The target was dephospho-CoA kinase from a Candidatus Aenigmatarchaeota archaeon.

Target sequence: MFILGITGRRGAGKDTIADYLAKKYGFKVMVYTDDVLAPILKRQGKEISRENLIRLAMSLRKKHGNDVVTRMLCKKITRDGNYVISGIRFPEEVEYFRKKFGNKFKLLAVICNTKKRYERIKKRGTKNEDKLSFKEFMEIEKKPTEAPVIDRTIKMANYVIDNNNGIKELEKNIKALVKELKLTS

Starting binder: MLTKKEKKAKKFFEKRGFRMLPNDNSSLLIFRSKKSSVRYGGAYKPEGDKDLTLFEGDKEIKKIK

This is the structural model for those sequences.
Amino acid sequence: MFILGITGRRGAGKDTIADYLAKKYGFKVMVYTDDVLAPILKRQGKEISRENLIRLAMSLRKKHGNDVVTRMLCKKITRDGNYVISGIRFPEEVEYFRKKFGNKFKLLAVICNTKKRYERIKKRGTKNEDKLSFKEFMEIEKKPTEAPVIDRTIKMANYVIDNNNGIKELEKNIKALVKELKLTS
Amino acid sequence: MLTKKEKKAKKFFEKRGFRMLPNDNSSLLIFRSKKSSVRYGGAYKPEGDKDLTLFEGDKEIKKIK
């Protein structure tokens, strides 16, 4: 069993890497929203919307700690295989994965400059995200649960991938990561 | 624009075979190894802290005071 966590600021390309690993290397993708939060909202009779997913996540973390959704996700990792988890946000989540899985867990940080991240979010975002100004985007990122906490989590990473140089270079970096992981497994 | 401490961190990592990545408006500077596209060093300054912490992978290696 192997688990690759992916962290990075919003719009850095975490999901692109997870999808590439799934398609080319057979990784099983686990998603906090789909695998944990959406089922809870459904049982509560609430609409599965971005706003409700965020509210639920914030409420659970406030009551039960920043690793609670990760603890719930890990209960669903029951079969052997290679897993990728693209939405790791908090230092406490990394600490939980390391406590539970030891050296079978590795953390990847994805790095991309702010302007490119903003452009990706604006181009492919939901209703409200496609109308954000760059200034508004930067103000949102200043919130304690956004860039400041994610930067602390990036500091914990075992590996880094630079996503500033286009999809072909990103794919080369992903291939290099997979080669490195085989040397450690 | 790099601070004095950040320039020291850059010099430290460049002597060790790293190159600074583009990492704008961050409390965190990232340096990639010239030999490995996935190995990295970093410099971190938590808000309110005067010291700059240098790390390689997940290990703290130095503080610049």

All structures and binding outcomes described here were computed, not measured in experiments.

Trial 1 applied p.Ile30Val to the starting binder, the first reference, and predicted binding was essentially unchanged. In the binder's second strand, valine reached target Ile111 and Val160 just as isoleucine had, suggesting that a slightly smaller hydrophobic side chain sufficed. The swap was not kept.

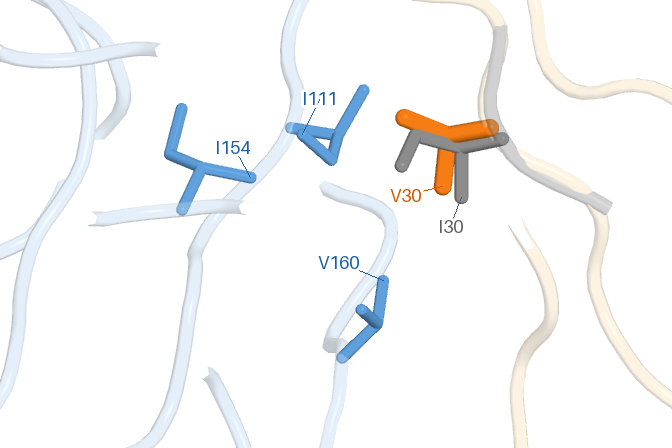
p.Ile30Val beside target Ile111, Ile154 and Val160, with the old side chain gray, the new one orange and target residues blue. These views use one predicted model apiece and draw its polar contacts as dashes; the text follows the consensus of the predictions, so the two can differ.

In trial 2, p.Leu21Met was predicted to be neutral. The loop leucine had rested against target Asp162, and the more flexible methionine also reached target Ile111. That added contact brought no clear benefit, so leucine stayed.

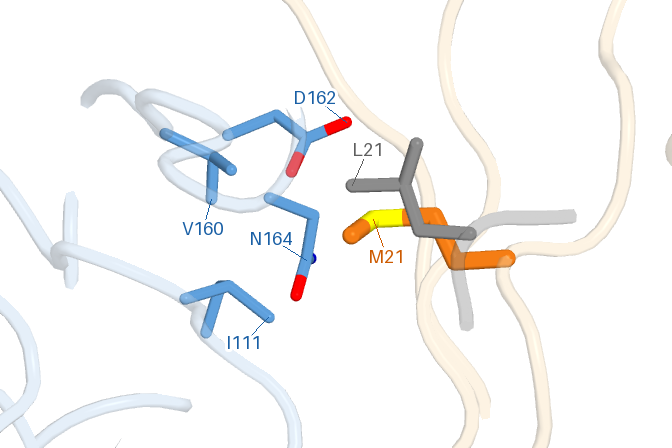
p.Leu21Met with target Ile111, Val160, Asp162 and Asn164.

Trial 3, p.Ser37Met, left predicted affinity about the same. This loop position traded a hydrogen bond to target Asn173 for packing along the target helix at Lys172, Asn173 and Ala176. Gain and loss may have cancelled, and the reference stood.

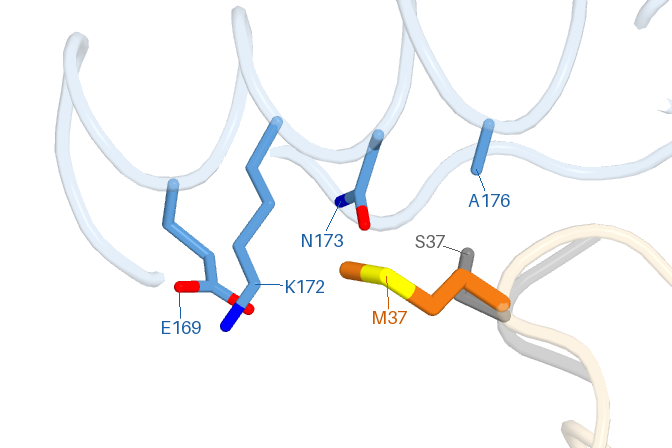
p.Ser37Met with target Glu169, Lys172, Asn173 and Ala176.

With p.Tyr40Ile in trial 4, predicted binding was greatly improved. In the binder's third strand, tyrosine had hydrogen-bonded to the backbone of target Ile154 and Ala157 while lying against Ala157, Tyr159 and Val160. Isoleucine gave up those bonds, kept the packing and also touched target Asn158. Elsewhere, binder Asn25 gained hydrogen bonds to target Arg9 and Asp151, as did binder Ser27 to Asp151. A smaller aliphatic side chain may have let the binder settle more favorably. This design became the reference.

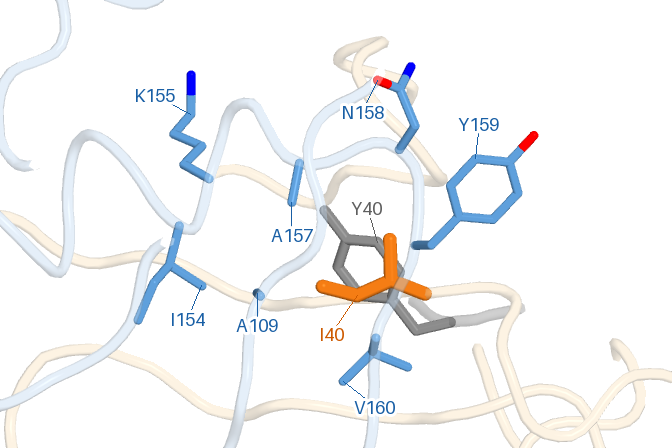
p.Tyr40Ile with target Ile154, Ala157, Asn158, Tyr159 and Val160.

Trial 5 introduced p.Ser36Asn, and the predicted effect was positive. Serine and asparagine both hydrogen-bonded from this loop to target Glu180, so the contacts alone did not explain the gain. The amide may have met the carboxylate at a better distance or angle. The swap was carried forward.

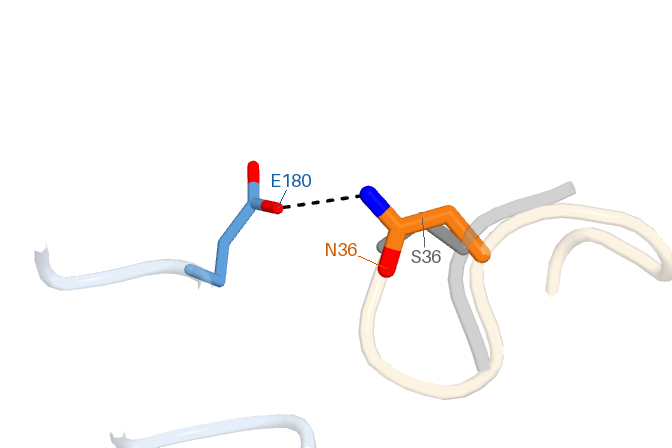
p.Ser36Asn with target Glu180.

In trial 6, p.Asn36Thr was predicted to be strongly deleterious. Threonine only grazed target Glu180, without asparagine's hydrogen bond. Bonds from binder Ser37 to target Asn173 and from binder Asp58 to target Asn158 also disappeared. Since serine had managed to bond to Glu180, threonine's branching was a likelier obstacle than its short reach. Asparagine stayed.

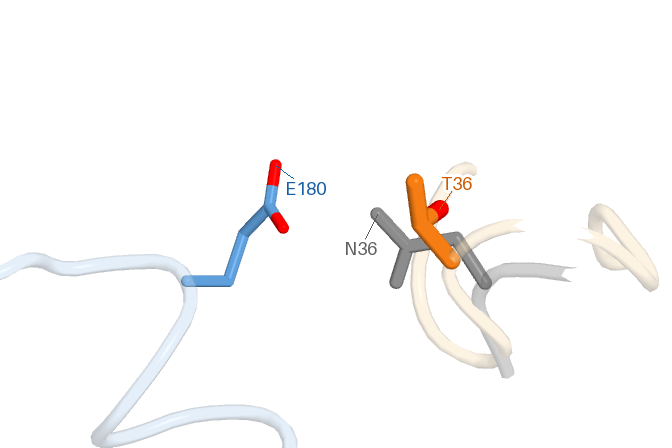
p.Asn36Thr with target Glu180.

Predicted affinity was much lower with p.Val38Gln in trial 7. The loop valine had nestled against target Ala176, Leu177 and Glu180, its backbone hydrogen-bonded to that of target Val160. Glutamine lost this arrangement, instead touching target Tyr159 and bonding to Glu180, while the binder shifted and its Asn36 let go of Glu180. A long polar side chain apparently fitted this largely hydrophobic site poorly, and the swap was dropped.

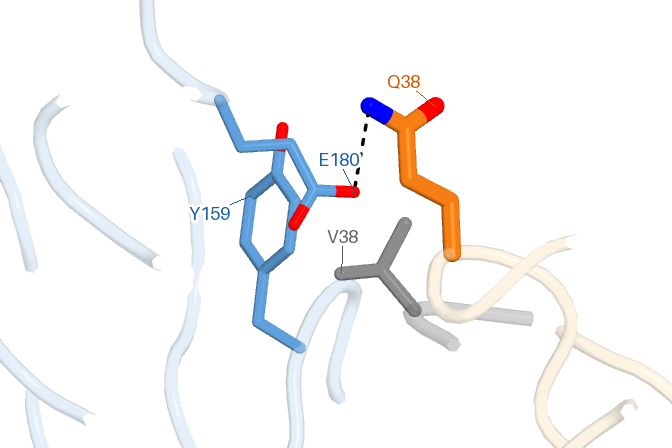
p.Val38Gln with target Tyr159 and Glu180, the old binder superimposed on the new pose.

Trial 8 tested p.Asn25Ser, which was expected to help. In the reference, this loop asparagine leaned on target Arg9 and hydrogen-bonded to it, whereas serine bonded to both Arg9 and Asp151. A small hydroxyl, able to donate and accept hydrogen bonds, plausibly suited these oppositely charged residues. Binder Asn23 also gained contact with target Ile111, and binder Tyr44 with target Asp151. The design became the new reference.

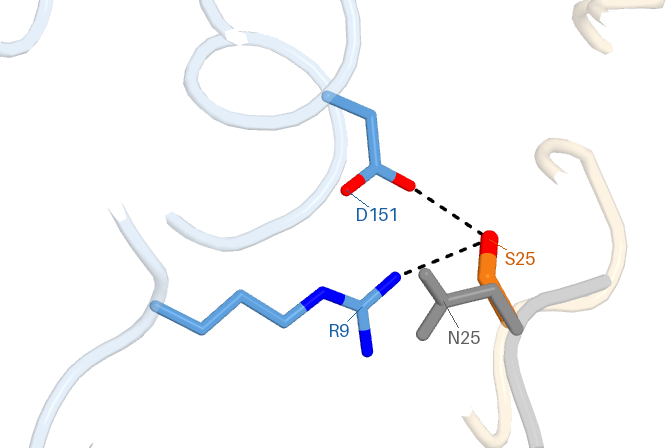
p.Asn25Ser with target Arg9 and Asp151.

For p.Ile40Met in trial 9, predicted binding was about unchanged. Methionine kept contact with target Ala157 and Val160 but not Tyr159, and binder Asp24 gained a backbone hydrogen bond to target Arg9 while binder Ser27 lost its bond to target Asp151. The site seemed to tolerate another non-aromatic hydrophobic residue, but isoleucine was retained.

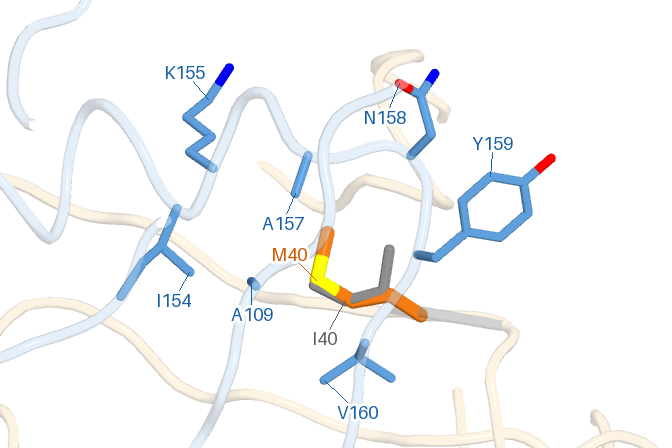
p.Ile40Met with target Ala157, Tyr159 and Val160.

The predicted effect of p.Ile30Gln in trial 10 was strongly negative. Isoleucine had sat against target Ile111 and Ile154, but with glutamine the binder could not be placed reliably, leaving no new contacts to interpret. Given that valine had been tolerated, a polar amide on this hydrophobic patch was the probable cause. The reference was unchanged.

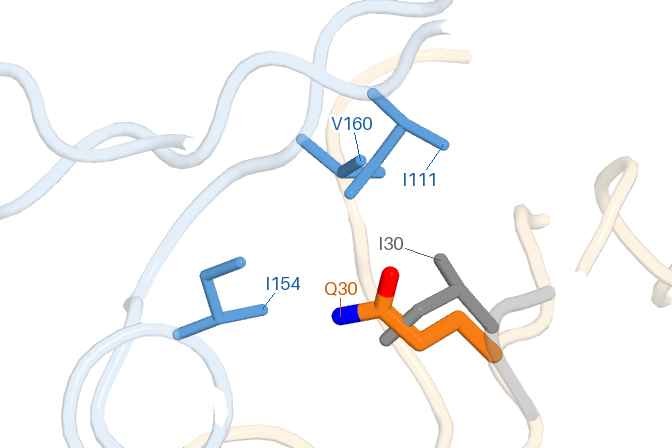
p.Ile30Gln with target Ile111, Ile154 and Val160.

Trial 11, p.Ile40Trp, greatly reduced predicted binding. Tryptophan retained isoleucine's contacts, added target Ile154 and Lys155, and hydrogen-bonded to the backbone of target Ala157. However, binder Ile30 lost touch with target Ile154, and binder Tyr44 with target Asp151 and Arg152. The bulky ring may have won its own contacts at its neighbors' expense. It was not adopted.

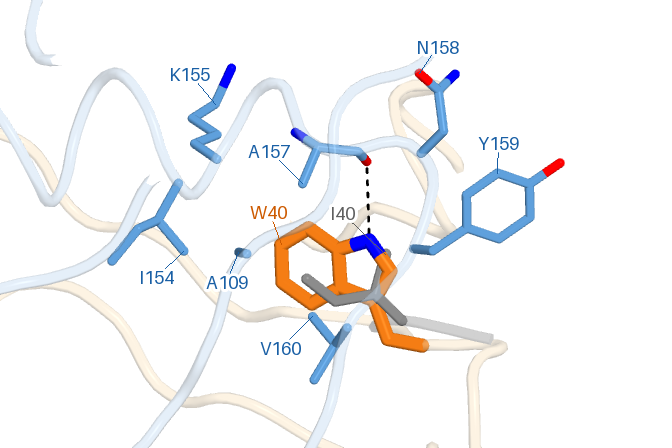
p.Ile40Trp with target Ile154, Lys155, Ala157, Tyr159 and Val160.

In trial 12, p.Val38Ala was expected to hurt. Alanine preserved the backbone pairing with target Val160 and the contacts with Leu177 and Glu180, but no longer reached Ala176. Binder Arg32 also replaced Ser37 as the hydrogen-bond partner of target Asn173. Alanine probably underfilled the site, although the predicted penalty was milder than for glutamine. Valine remained.

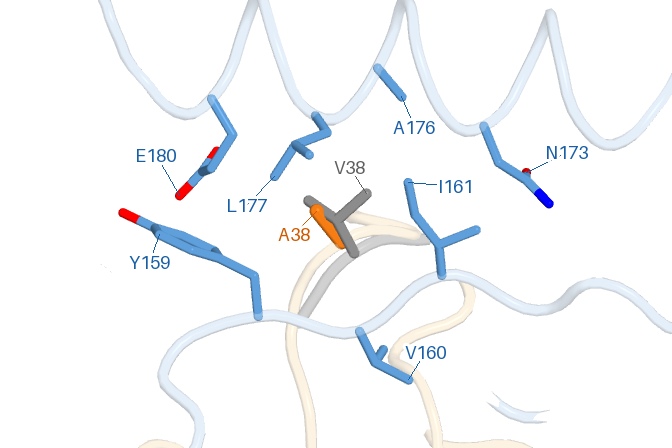
p.Val38Ala with target Val160, Asn173, Ala176, Leu177 and Glu180.

Trial 13 restored the original residue with p.Ile40Tyr, and predicted affinity was far lower. Tyrosine regained its hydrogen bonds to the backbone of target Ile154 and Ala157. As with tryptophan, though, binder Ile30 parted from target Ile154 and binder Tyr44 from target Asp151. The backbone bond from binder Pro22 to target Asn164 went too. This strengthened the inference that a large ring here disturbed the surrounding fit, and isoleucine was kept.

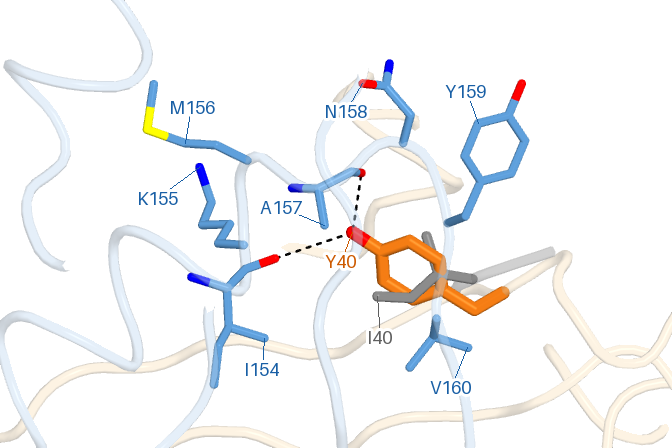
p.Ile40Tyr with target Ile154, Ala157, Asn158, Tyr159 and Val160.

The swap in trial 14, p.Asn36Gln, had a large negative predicted effect. One methylene longer than asparagine, glutamine missed the hydrogen bond to target Glu180 and merely brushed target Ala176 and Lys179. Binder Ser37 and Pro22 also lost their bonds to target Asn173 and Asn164, respectively. The amide's placement seemed to matter more than its presence, and the reference held.

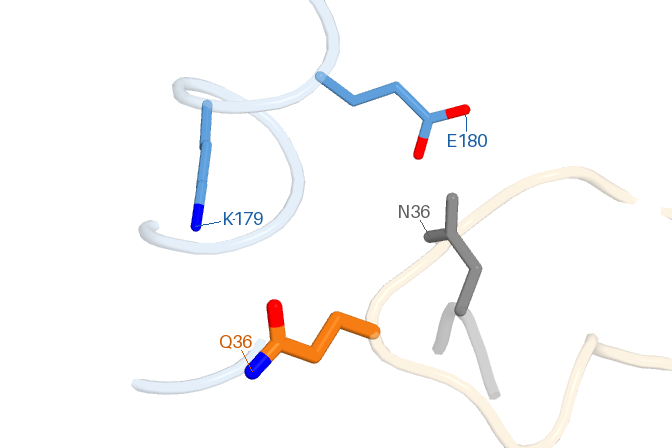
p.Asn36Gln with target Lys179 and Glu180.

Predicted binding was reduced by p.Thr53Ser in trial 15. In the binder's fourth strand, threonine had lain against target Lys155, which serine scarcely reached. The backbone hydrogen bond between binder Asp58 and target Ala157 was also lost. Threonine's methyl group may have supplied useful packing or steadied the strand, and the swap was discarded.

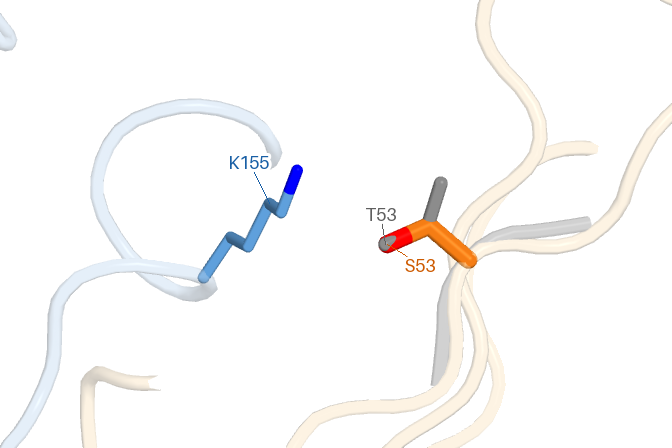
p.Thr53Ser with target Lys155.

In trial 16, p.Asn23Tyr was predicted to be beneficial. The loop asparagine had touched only target Ile111. Tyrosine lay against target Arg9, Ile111, Asp151 and Ile154 and hydrogen-bonded to Arg9 and Asp151, its ring and hydroxyl apparently matching this mixed hydrophobic and charged surface. Binder Asp24 gained a backbone bond to Arg9, while binder Ser25 lost its bond to that residue and binder Thr53 its contact with target Lys155. The swap was kept.

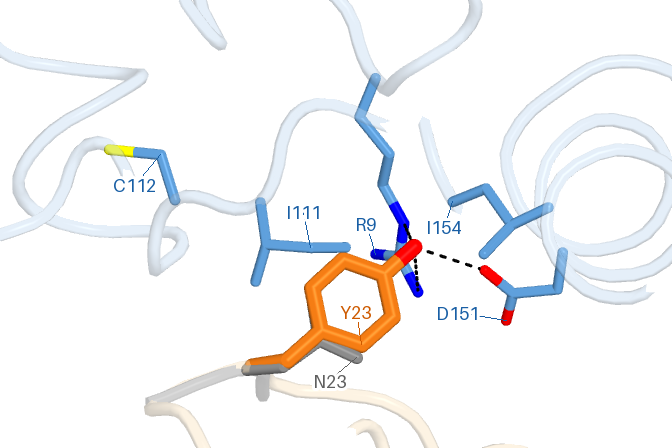
p.Asn23Tyr with target Arg9, Ile111, Asp151 and Ile154.

The best design overall carried p.Asn23Tyr/p.Asn25Ser/p.Ser36Asn/p.Tyr40Ile. Its interface was modelled with confidence, and its predicted binding was far better than that of the starting binder.

Final binder: MLTKKEKKAKKFFEKRGFRMLPYDSSSLLIFRSKKNSVRIGGAYKPEGDKDLTLFEGDKEIKKIK

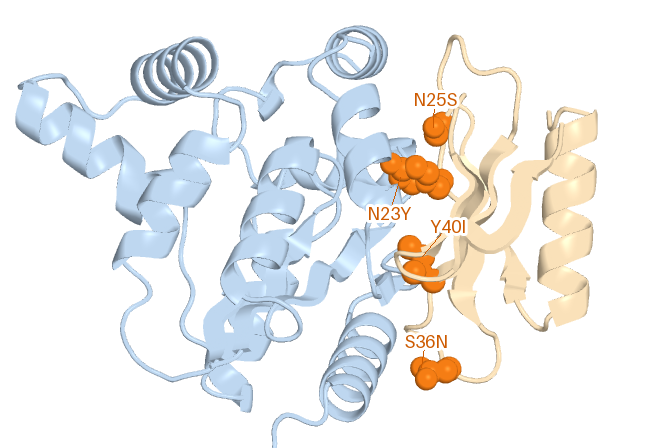
The whole final complex, with the target pale blue, the binder pale orange and side chains that differ from the start as orange spheres.

For this target, the predictions favored a center of medium-sized aliphatic binder residues: isoleucine or valine at position 30 near target Ile111, valine at 38 against target Ala176 and Leu177 with its backbone paired to Val160, and isoleucine or methionine at 40 over target Ala157 and Val160. Around that center they favored well-placed hydrogen-bonding groups, namely binder Tyr23 and Ser25 at the target's Arg9 and Asp151 site, and binder Asn36 facing target Glu180. Threonine was preferred to serine at binder position 53, while methionine at 21 or 37 offered no clear gain. Binder Asp24 at target Thr114, Tyr44 and Phe55 at target Lys155, and the salt bridge from Asp58 to target Arg98 also supported the modelled interface but were never varied.

The predictions argued against large aromatic rings at binder position 40, even ones that added hydrogen bonds, and against polar glutamine at 30 or 38, undersized alanine at 38, and threonine or glutamine at 36.